# Reading a designed interface: a minibinder against CSON003136

The target is the CSON003136 protein from the biting midge Culicoides sonorensis; the sequence shown may be one domain of it. The binder is a 63-residue minibinder. All structures and binding outcomes here are computed, not measured, and may be mistaken.

Target sequence: MPLQITVILLFILKNFNVHCASKYFMAESPILCPNNNQMIAKVKNYSLHNENKAVIVQAIIEVNETLKGPIELTITLEKCNMEKTKCSNFPPFNYPDTCPILTTTFFGTKFFERIEPKLECPLKVGNYTFNKSEIDFTQLEKVPFDVGRYKVKWMFYQSKGLAKKRMVMCFGATAKIMMSSNRGRKN

Starting binder sequence: DVEKKFDELVKEFKELANNDKGKKIIDFFYEQVRKKKEKAGEEAFKVYAFIFVLILLIFFPPN

Backbone model:
């Protein structure tokens, strides 16, 4: 009787462990928006690469006019299967003003501390260099998001004192989430 | 489960935040994601949760 219970528990534990496959996140390609060269905040020399569990970002943002708040953020996402044969778009995510986020975040991160000069609102005219700014994606992998390819675009708009809001900066990236499989061929 | 792990992650970030304004911004985004689930179902929730986790990693990273 104890042996039978032990075998059943071991079987349950083994099957549970086999089904707990992990997922990996990887950034793929930087995206520049079509009208980038005409924007008040132009994105230049934009590159991404993966290093361990982080994405390393290099870029120059050339700001040609002081940007006063509020700065609206709109994020769009396209999600595709791995083969890019089946894609879905989703309604944009909107946030009315990013300036409080910039002024209330703690800068103990390798992303913001590697940006010179410091990002502040109002955003002054100048060139802002992202010198190997780091985004650690370890925590993203804790959530079992769907396997697939993700195209994310970040659009920034200014509306204060304007009859109609204008896009002041736009960039994006592609990324993928893949499965680490324990299907027996590798283990 | 995406929802369970997402909720746990948001709670961890909120507890690590050392700023009342930051906690309020996190609450605002979390409520928007929850509303999207109610209106648009599980697939939309997963997408908006993914977007929010990206925002957390950029603006509110753990040390």
């Amino acid at each position: 009787m104890p042996l039978q219970i032990t075998v059943i528990l071991l079987f349950i534990l083994k099957n549970f462990n086999v089904h707990c496959a992990s997922k990996y996140f990887m950034a793929e390609s930087p995206i520049l928006c079509p009208n980038n060269n005409q924007m008040i905040a132009k994105v230049k020399n934009y590159s991404l690469h993966n290093e361990n569990k982080a994405v390393i970002v290099q870029a120059i943002i050339e700001v040609n006019e002081t940007l006063k708040g509020p700065i609206e953020l709109t994020i769009t996402l396209e999600k595709c299967n791995m083969e890019k044969t089946k894609c879905s778009n989703f309604p944009p995510f909107n946030y009315p003003d990013t300036c409080p986020i910039l002024t209330t975040t703690f800068f103990g991160t390798k992303f913001f501390e590697r940006i010179e000069p410091k990002l502040e609102c109002p955003l002054k005219v100048g060139n802002y260099t992202f010198n190997k700014s780091e985004i650690d994606f370890t925590q993203l992998e804790k959530v079992p998001f769907d396997v697939g390819r993700y195209k994310v675009k970040w659009m920034f708009y200014q509306s204060k004192g304007l009859a109609k809001k204008r896009m002041v900066m736009c960039f994006g990236a592609t990324a993928k989430i893949m499965m680490s499989s324990n299907r027996g061929r590798k283990n | 489960d995406v929802e369970k792990k997402f909720d746990e992650l948001v709670k961890e970030f909120k507890e690590l935040a050392n700023n009342d304004k930051g906690k309020k911004i996190i609450d605002f985004f979390y409520e928007q994601v929850r509303k999207k689930k109610e209106k648009a179902g599980e697939e939309a929730f997963k997408v908006y949760a993914f977007i929010f986790v990206l925002i957390l990693l950029i603006f509110f990273p753990p040390n």

The starting design is three helices and a short tail. In the model, helix 3 does much of the work: Val47, Phe50, Ile51, Leu54, Ile55 and Ile58 lie against target strand residues such as Leu77, Ile75, Tyr150 and Trp154. Helix 1 runs past the target's Gln139, Lys142, Val143 and Pro144. Helix 2 meets Phe93, Tyr95 and Ile101, and the tail reaches the loop around Thr105 and Thr109. Charged pairs sit at the rim: binder Glu12 with target Lys142, Glu43 with Lys79, and Lys46 with Asp146.

This design is the first baseline. Each variant is compared with the running baseline, and replaces it only if it is predicted to bind better. Try to answer each question before reading on.

## Variant 1: Phe28Met and Tyr48Val

Two aromatic residues become aliphatic ones, Phe28 in helix 2 and Tyr48 in helix 3. Can the interface spare both rings?

Result: Predicted affinity decreases, and the baseline stays. Tyr48 packs against the target's Pro91 and Phe93, and its side chain hydrogen-bonds to the backbone of Pro91. Val48 keeps only the Phe93 contact. Met28 still touches Tyr95 but loses Pro96. A likely contributor is the missing hydrogen bond, since valine's side chain cannot form one, though the two swaps are not separated.

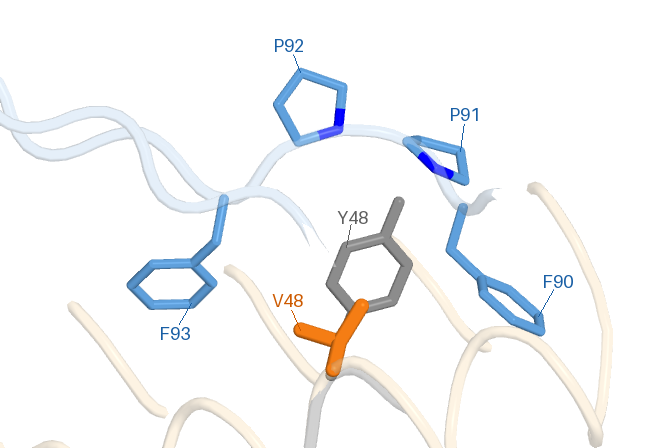
Close-up of Tyr48Val, with the old side chain in gray, the new one in orange and target residues Phe90, Pro91, Pro92 and Phe93 in blue. Dashes in these pictures mark polar contacts in a single prediction; the text goes by what most predictions agree on, which may be fewer bonds.

## Variant 2: Glu31Lys and Val47Ile

Glu31 in helix 2 reverses its charge, while Val47 in helix 3 grows by one carbon. Does either matter?

Result: Computed binding is essentially unchanged, so the baseline stays. Residue 31 has no steady target contact before or after. Val47 packs on the target's Leu77 and Phe90; Ile47 keeps both and adds Lys79. The extra contact brings no visible gain, perhaps because the two side chains are so alike in size and greasiness.

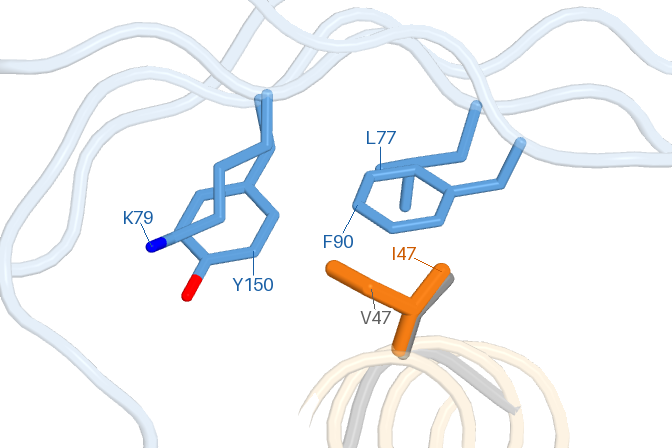
Close-up of Val47Ile beside target residues Leu77, Lys79, Phe90 and Tyr150.

## Variant 3: Leu9Phe and Ile58Val

Leu9 in helix 1 becomes a larger aromatic, and Ile58 in helix 3 becomes slightly smaller. Does the trade pay?

Result: The variant underperforms the baseline in silico by a wide margin and is dropped. Phe9 keeps Gln139 and adds the target's Lys142 and Val143, so the contact list grows there. Val58 keeps Phe111, Phe112 and Ile135 but loses Trp154, and binder Phe13 loses Gln139. The shorter Val58 may leave Trp154 less well covered, but the contacts don't account for so large a drop or say which swap causes it.

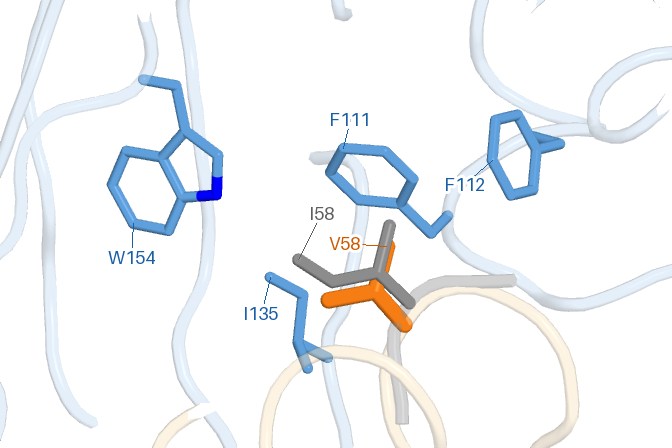
Close-up of Ile58Val beside target residues Phe111, Phe112, Ile135 and Trp154.

## Variant 4: Asn19Thr and Glu43Asp

Asn19 sits in the loop between helices 1 and 2, and Glu43 at the start of helix 3. Both swaps are modest. Are they felt?

Result: There is no real change in predicted affinity, and the baseline stays. Asn19 gives up a side-chain hydrogen bond to the backbone of the target's Thr104. Asp43 loses both the salt bridge to Lys79 and the packing on Phe90, while remaining near the like-charged Asp146. These contacts appear to contribute little overall, perhaps because Glu43's attraction to Lys79 is offset by repulsion from Asp146.

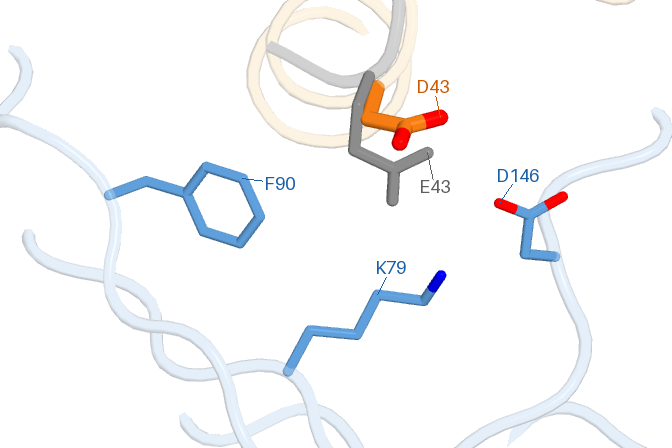
Close-up of Glu43Asp beside target residues Lys79, Phe90 and Asp146.

## Variant 5: Leu9Ser and Asn18Thr

Leu9 in helix 1 becomes small and polar; Asn18 in the following loop becomes threonine. Can helix 1 do without its leucine?

Result: Computed binding goes down sharply, and the baseline stays. Leu9 packs on the target's Gln139, and Asn18 makes only a marginal contact with Phe106. With both changed, the model finds no reliable placement for the binder, so there are no new contacts to compare. Losing a greasy side chain at position 9 is a plausible cause, but it is not isolated from Asn18Thr.

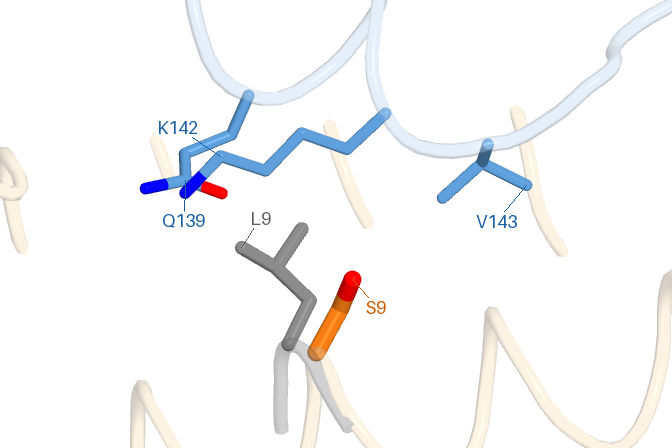
Close-up of Leu9Ser beside target residues Gln139, Lys142 and Val143.

## Variant 6: Gly22Ala and Phe28Glu

Both positions are in helix 2. Gly22 gains a methyl group, and Phe28 gives way to a charged residue. Is a greasy ring worth more than a carboxylate here?

Result: The variant outperforms the baseline in silico, and both swaps are carried forward. Phe28 packs on the target's Tyr95 and Pro96; Glu28 instead hydrogen-bonds to Tyr95. Ala22 has no steady contact of its own. The gain may come partly from a polar partner for tyrosine's hydroxyl and partly from alanine suiting a helix better than glycine, but the shares are unknown.

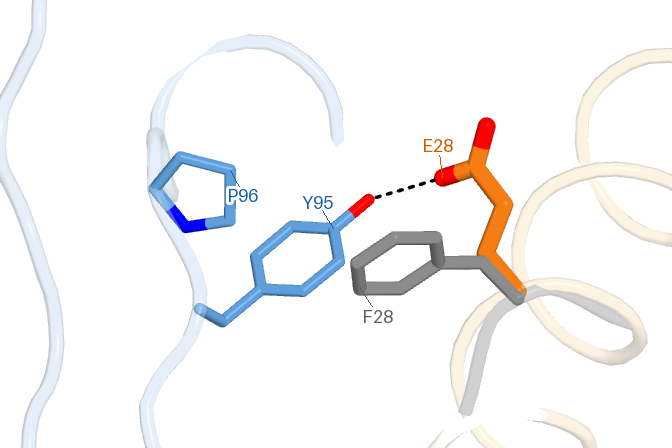
Close-up of Phe28Glu beside target residues Tyr95 and Pro96.

## Variant 7: Asp1Thr and Lys46Ile

Asp1 is at the binder's very start, and Lys46 is in helix 3. Each loses its charge. What does that cost?

Result: Predicted affinity falls steeply, and the baseline stays. Residue 1 grazes the target's Pro144 both before and after. Lys46 forms a salt bridge with Asp146, whereas Ile46 packs on Phe145 instead. Suspicion falls on Lys46Ile, because it leaves the negative charge of Asp146 without its partner.

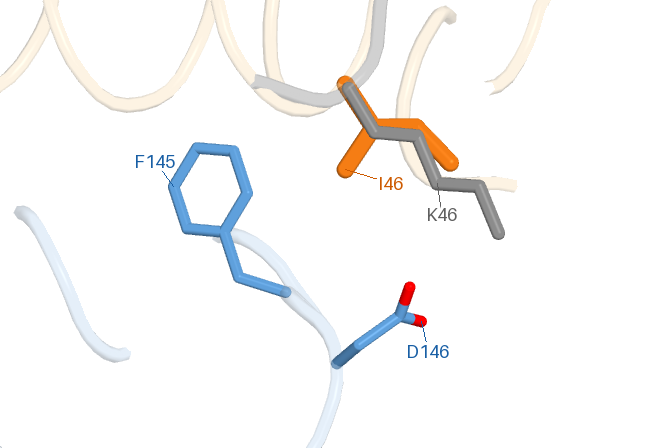
Close-up of Lys46Ile beside target residues Phe145 and Asp146.

## Variant 8: Val47Phe and Phe59Ile

Both swaps are in helix 3: a ring arrives at position 47 and one leaves position 59. Does it balance out?

Result: It does not; computed binding drops by a large amount, and the baseline stays. Val47 packs on the target's Leu77 and Phe90, and Phe59 on Ile101 and Phe112. The variant has no trustworthy pose, so its contacts cannot be read. Phenylalanine may simply be too bulky at position 47, where the smaller isoleucine came at no cost, but the loss of Phe59 could matter as much.

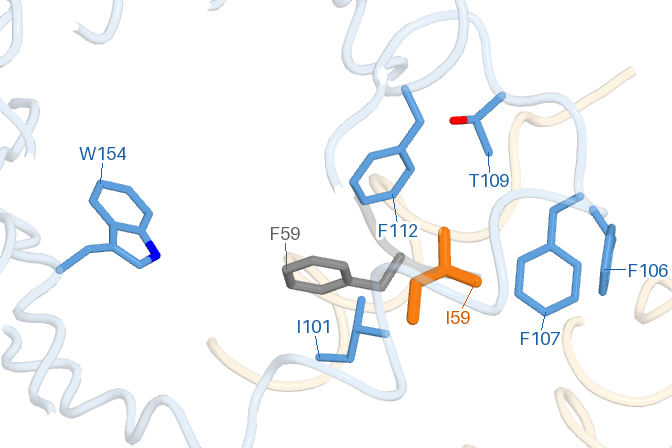
Close-up of Phe59Ile beside target residues Ile101, Phe106, Phe107, Thr109, Phe112 and Trp154.

## Variant 9: Ala40Tyr and Phe50Leu

Ala40, near the end of helix 2, becomes a large aromatic, and Phe50, in the middle of helix 3, becomes leucine. Is this a good exchange?

Result: Predicted affinity increases, and both swaps join the baseline. Ala40 has no steady contact, while Tyr40 packs on the target's Pro91. Leu50 keeps Leu77, Leu140, Phe145 and Tyr150 but gives up Phe25 and Ile177. Nearby, binder Ala44 gains Phe90 and Val47 gains Lys79. The new aromatic contact with Pro91 may help, and leucine evidently remains greasy enough for position 50 in this pairing.

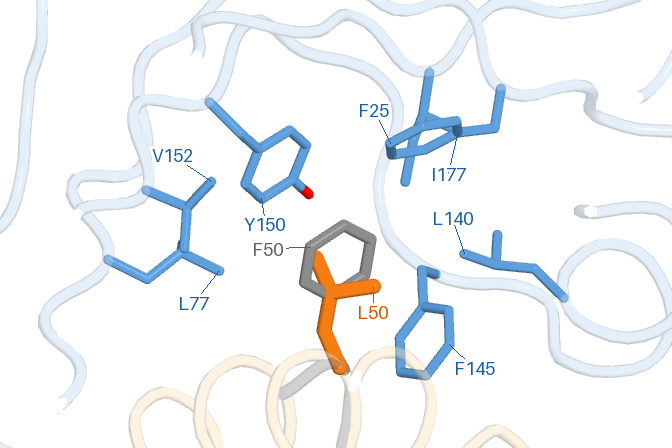
Close-up of Phe50Leu beside target residues Phe25, Leu77, Leu140, Phe145, Tyr150, Val152 and Ile177.

## Variant 10: Val2Phe, Phe29Trp and Ile55Leu

One swap falls in each helix: Val2 in helix 1, Phe29 in helix 2 and Ile55 in helix 3. All stay hydrophobic, and two grow. Do they help?

Result: Computed binding goes up, and all three are carried forward. Phe2 keeps the target's Pro144 and Phe145 and adds Val143. Trp29 holds Phe93 and Tyr95 but drops Ile101. Leu55 keeps the same partners as Ile55: Ile75, Phe93 and Trp154. The larger surface of Phe2 is one possible source of the gain, though no single swap can be credited.

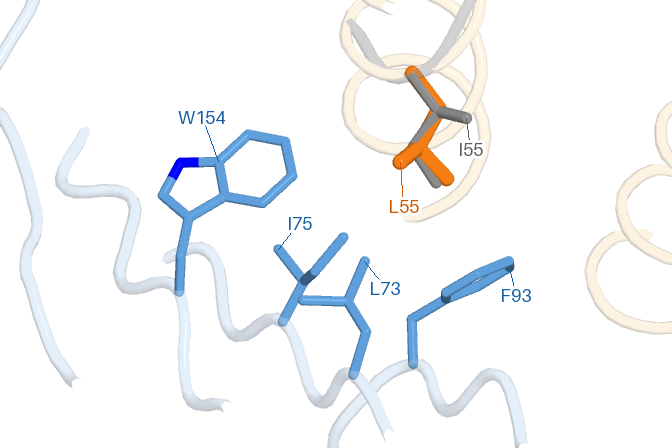
Close-up of Ile55Leu beside target residues Leu73, Ile75, Phe93 and Trp154.

## Variant 11: Leu9Gly and Leu50Pro

Helix 1 receives a glycine and helix 3 a proline. Do the helices cope?

Result: The variant falls far short of the baseline in silico and is dropped. Leu9 packs on the target's Lys142 and Val143, and Leu50 on Leu77, Leu140, Phe145 and Tyr150. After the swaps no dependable pose remains. Proline tends to disrupt the middle of a helix, a likely reason here, although glycine also removes a side chain that touches the target.

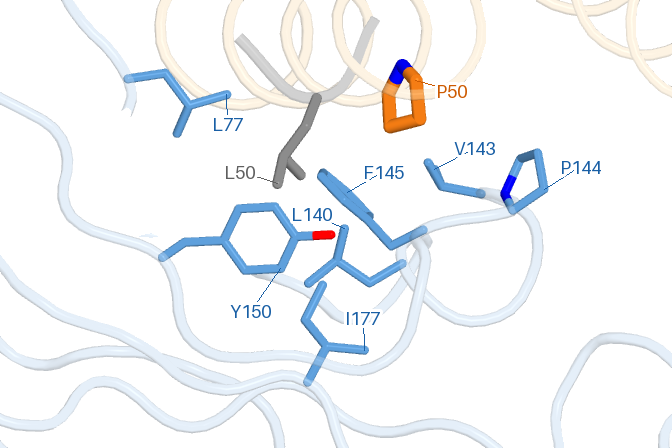
Close-up of Leu50Pro beside target residues Leu77, Leu140, Val143, Pro144, Phe145, Tyr150 and Ile177.

## Variant 12: Asn18Lys and Val47Ala

Asn18 in the first loop becomes charged, and Val47 in helix 3 is trimmed. Is the valine needed in full?

Result: Predicted affinity holds steady, and the baseline stays. Residue 18 has no steady contact in either version. Ala47 keeps the target's Phe90 but loses Leu77 and Lys79. Elsewhere Leu54 picks up Val152 and Phe59 picks up Thr105, which may offset the trimming.

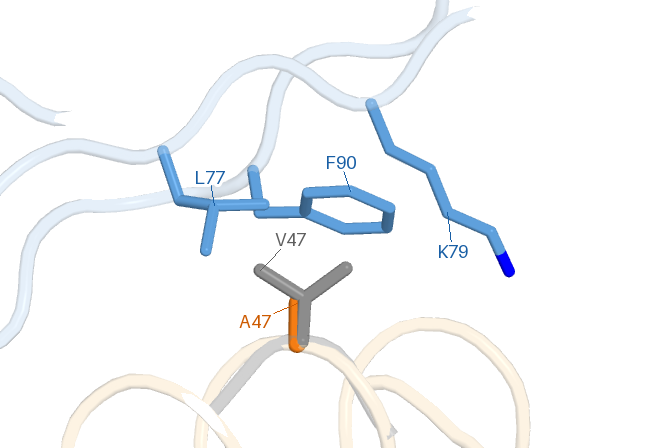
Close-up of Val47Ala beside target residues Leu77, Lys79 and Phe90.

## Variant 13: Val47Ala and Leu57Glu

Val47 is trimmed again, this time with Leu57, near the end of helix 3, becoming negatively charged. Does the new partner change the answer?

Result: Yes, computed binding goes down, and the baseline stays. Leu57 packs on the target's Phe137 and Leu140. Glu57 moves to Asp136 and Gln139, and its side chain hydrogen-bonds to the backbone of Gln139. Since Val47Ala is neutral in variant 12, Leu57Glu is the likelier culprit: it trades greasy contacts for a negative charge beside Asp136.

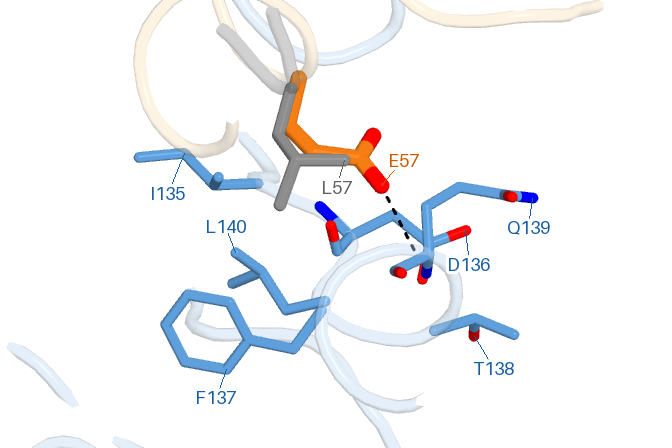
Close-up of Leu57Glu beside target residues Ile135, Asp136, Phe137, Thr138, Gln139 and Leu140.

## Variant 14: Asn18Lys, Val33Ala and Tyr48His

Lys18 returns in the loop, Val33 in helix 2 shrinks, and Tyr48 in helix 3 becomes a smaller aromatic. Can histidine stand in for tyrosine?

Result: Computed binding stays level, and so does the baseline. His48 keeps the side-chain hydrogen bond to the backbone of the target's Pro91 and the packing on Phe93, but loses its packing on Phe90 and Pro91. Lys18 now touches Phe106, and Val33 had only a fleeting contact to lose. Retaining the hydrogen bond may be why histidine fares acceptably in this company.

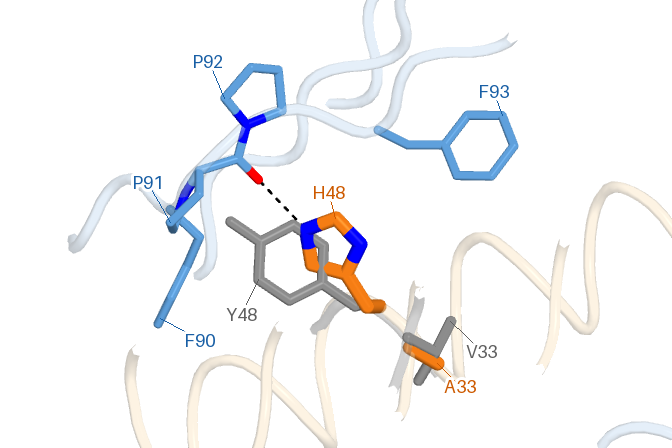
Close-up of Tyr48His and Val33Ala, with target residues Phe90, Pro91, Pro92 and Phe93.

## Variant 15: Leu9Gln, Trp29Phe and Ile51Tyr

Leu9 turns polar, Trp29 reverts to the original phenylalanine, and Ile51 in helix 3 becomes tyrosine. How do the three add up?

Result: They add up to a large predicted loss, and the baseline stays. Gln9 hydrogen-bonds to the target's Gln139 but loses Lys142. Phe29 regains Ile101. Tyr51 keeps Leu77 and Phe93 but loses Ile75, and Leu50 and Leu55 each lose a strand contact. A bulkier, more polar residue at position 51 may disturb this greasy surface, but the swaps are not separated.

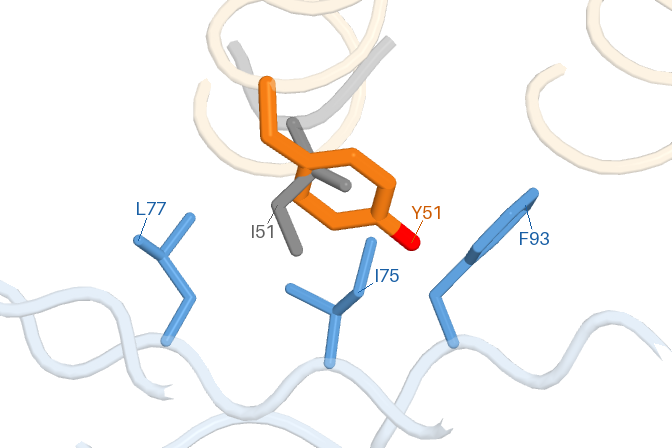
Close-up of Ile51Tyr beside target residues Ile75, Leu77 and Phe93.

## Variant 16: Lys5Arg and Ala17Val

Both positions lie in helix 1. One swap preserves a positive charge; the other adds a little bulk. Is there any effect?

Result: Hardly any; the variant matches the baseline in silico, which stays. Arg5 packs on the target's Val143 and Pro144 exactly as Lys5 does, while Val17 loses the contact with Phe106. Similar charge and reach probably make lysine and arginine interchangeable here.

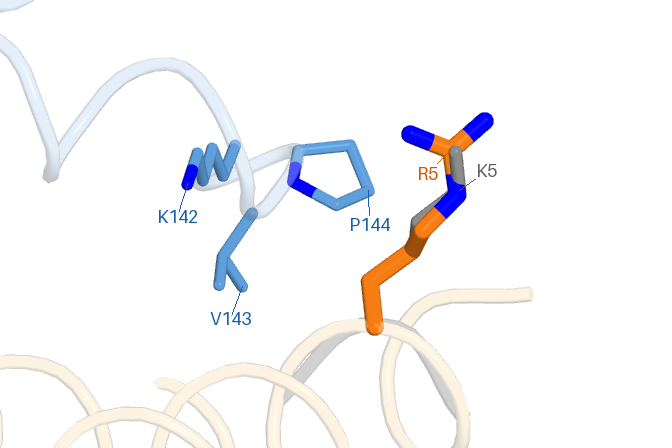
Close-up of Lys5Arg beside target residues Lys142, Val143 and Pro144.

## Variant 17: Glu12Tyr, Tyr48Trp and Phe59Tyr

Glu12 in helix 1 loses its charge, and two helix 3 aromatics become different aromatics. Is aromaticity enough?

Result: Not in this combination: predicted affinity decreases, and the baseline stays. Trp48 keeps the hydrogen bond to the backbone of the target's Pro91 and the packing on Pro91 and Phe93. Tyr59 keeps Ile101 and Phe112. Tyr12, however, loses the salt bridge to Lys142 and merely grazes Gln139. That lost charge pair is the clearest change, though not a proven cause.

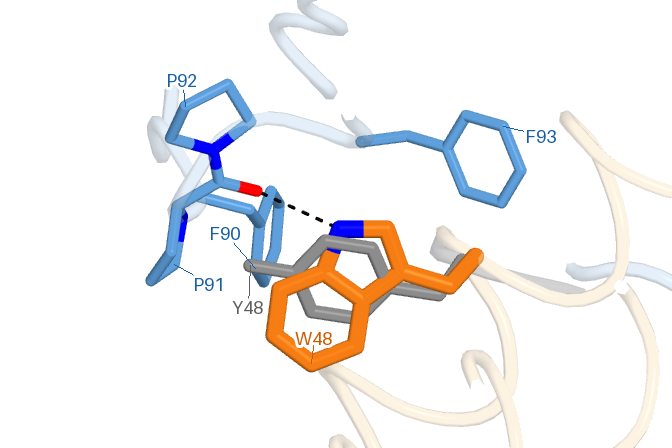
Close-up of Tyr48Trp beside target residues Phe90, Pro91, Pro92 and Phe93.

## Variant 18: Gln32Lys and Asn63Ser

Gln32 in helix 2 becomes charged, and Asn63, the binder's final residue, becomes smaller. Does the interface notice?

Result: Predicted affinity is about the same, and the baseline stays. Lys32 keeps both the packing on the target's Phe93 and the side-chain hydrogen bond to the backbone of Asn94. Residue 63 loses only a slight contact with Gly108. Unchanged contacts at position 32 fit an unchanged outcome.

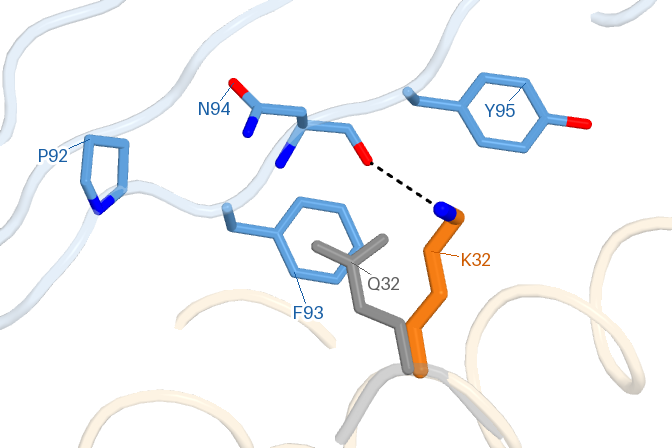
Close-up of Gln32Lys beside target residues Pro92, Phe93, Asn94 and Tyr95.

## The best design

The best design overall is the baseline set by variant 10. It carries Val2Phe, Gly22Ala, Phe28Glu, Phe29Trp, Ala40Tyr, Phe50Leu and Ile55Leu, and its predicted affinity is far above that of the start.

Final binder sequence: DFEKKFDELVKEFKELANNDKAKKIIDEWYEQVRKKKEKYGEEAFKVYALIFVLLLLIFFPPN

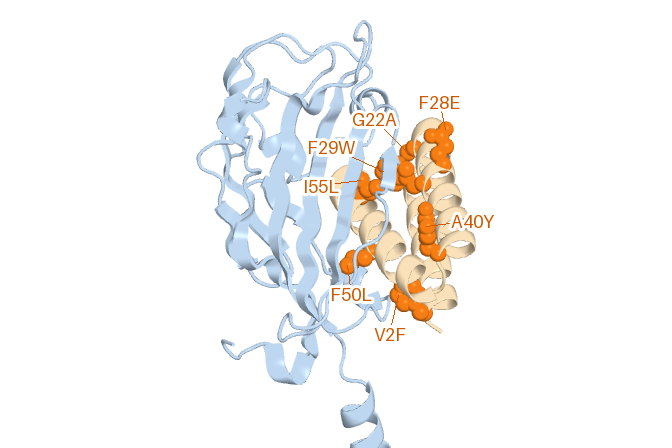
The whole final complex, with the target in pale blue, the binder in pale orange and the side chains that differ from the start as orange spheres.

## What this target wants from a binder

The predictions favor a greasy helix 3 against the target's strands. Positions 50, 51, 54, 55, 57 and 58 meet Ile75, Leu77, Phe137, Leu140, Tyr150 and Trp154, and call for aliphatic side chains. Leucine serves at 50 and 55. Proline at 50, tyrosine at 51 and valine at 58 all appear in variants that do much worse, though always with other swaps. Glutamate at 57 is the better-supported warning. Position 47 tolerates valine, isoleucine or alanine; phenylalanine there is a risk.

Position 48 seems to want a side chain that can hydrogen-bond to the backbone of Pro91, with tyrosine the safest choice and histidine acceptable. Phenylalanine at 59 is best left alone, since both variants that change it do worse. On helix 2, glutamate at 28, tryptophan at 29 and tyrosine at 40 belong to improved designs, facing Tyr95, Phe93 and Pro91.

On helix 1, leucine at 9 looks important: phenylalanine, serine, glycine and glutamine all accompany large losses, though never alone. Phenylalanine at 2 suits the patch formed by Val143, Pro144 and Phe145.

For charge, keep lysine at 46 opposite Asp146 and, more tentatively, glutamate at 12 opposite Lys142. The Glu43 to Lys79 pair seems dispensable. Positions 5, 18, 31 and 32 tolerate the lysine or arginine swaps tried there, which makes them reasonable places to adjust other properties.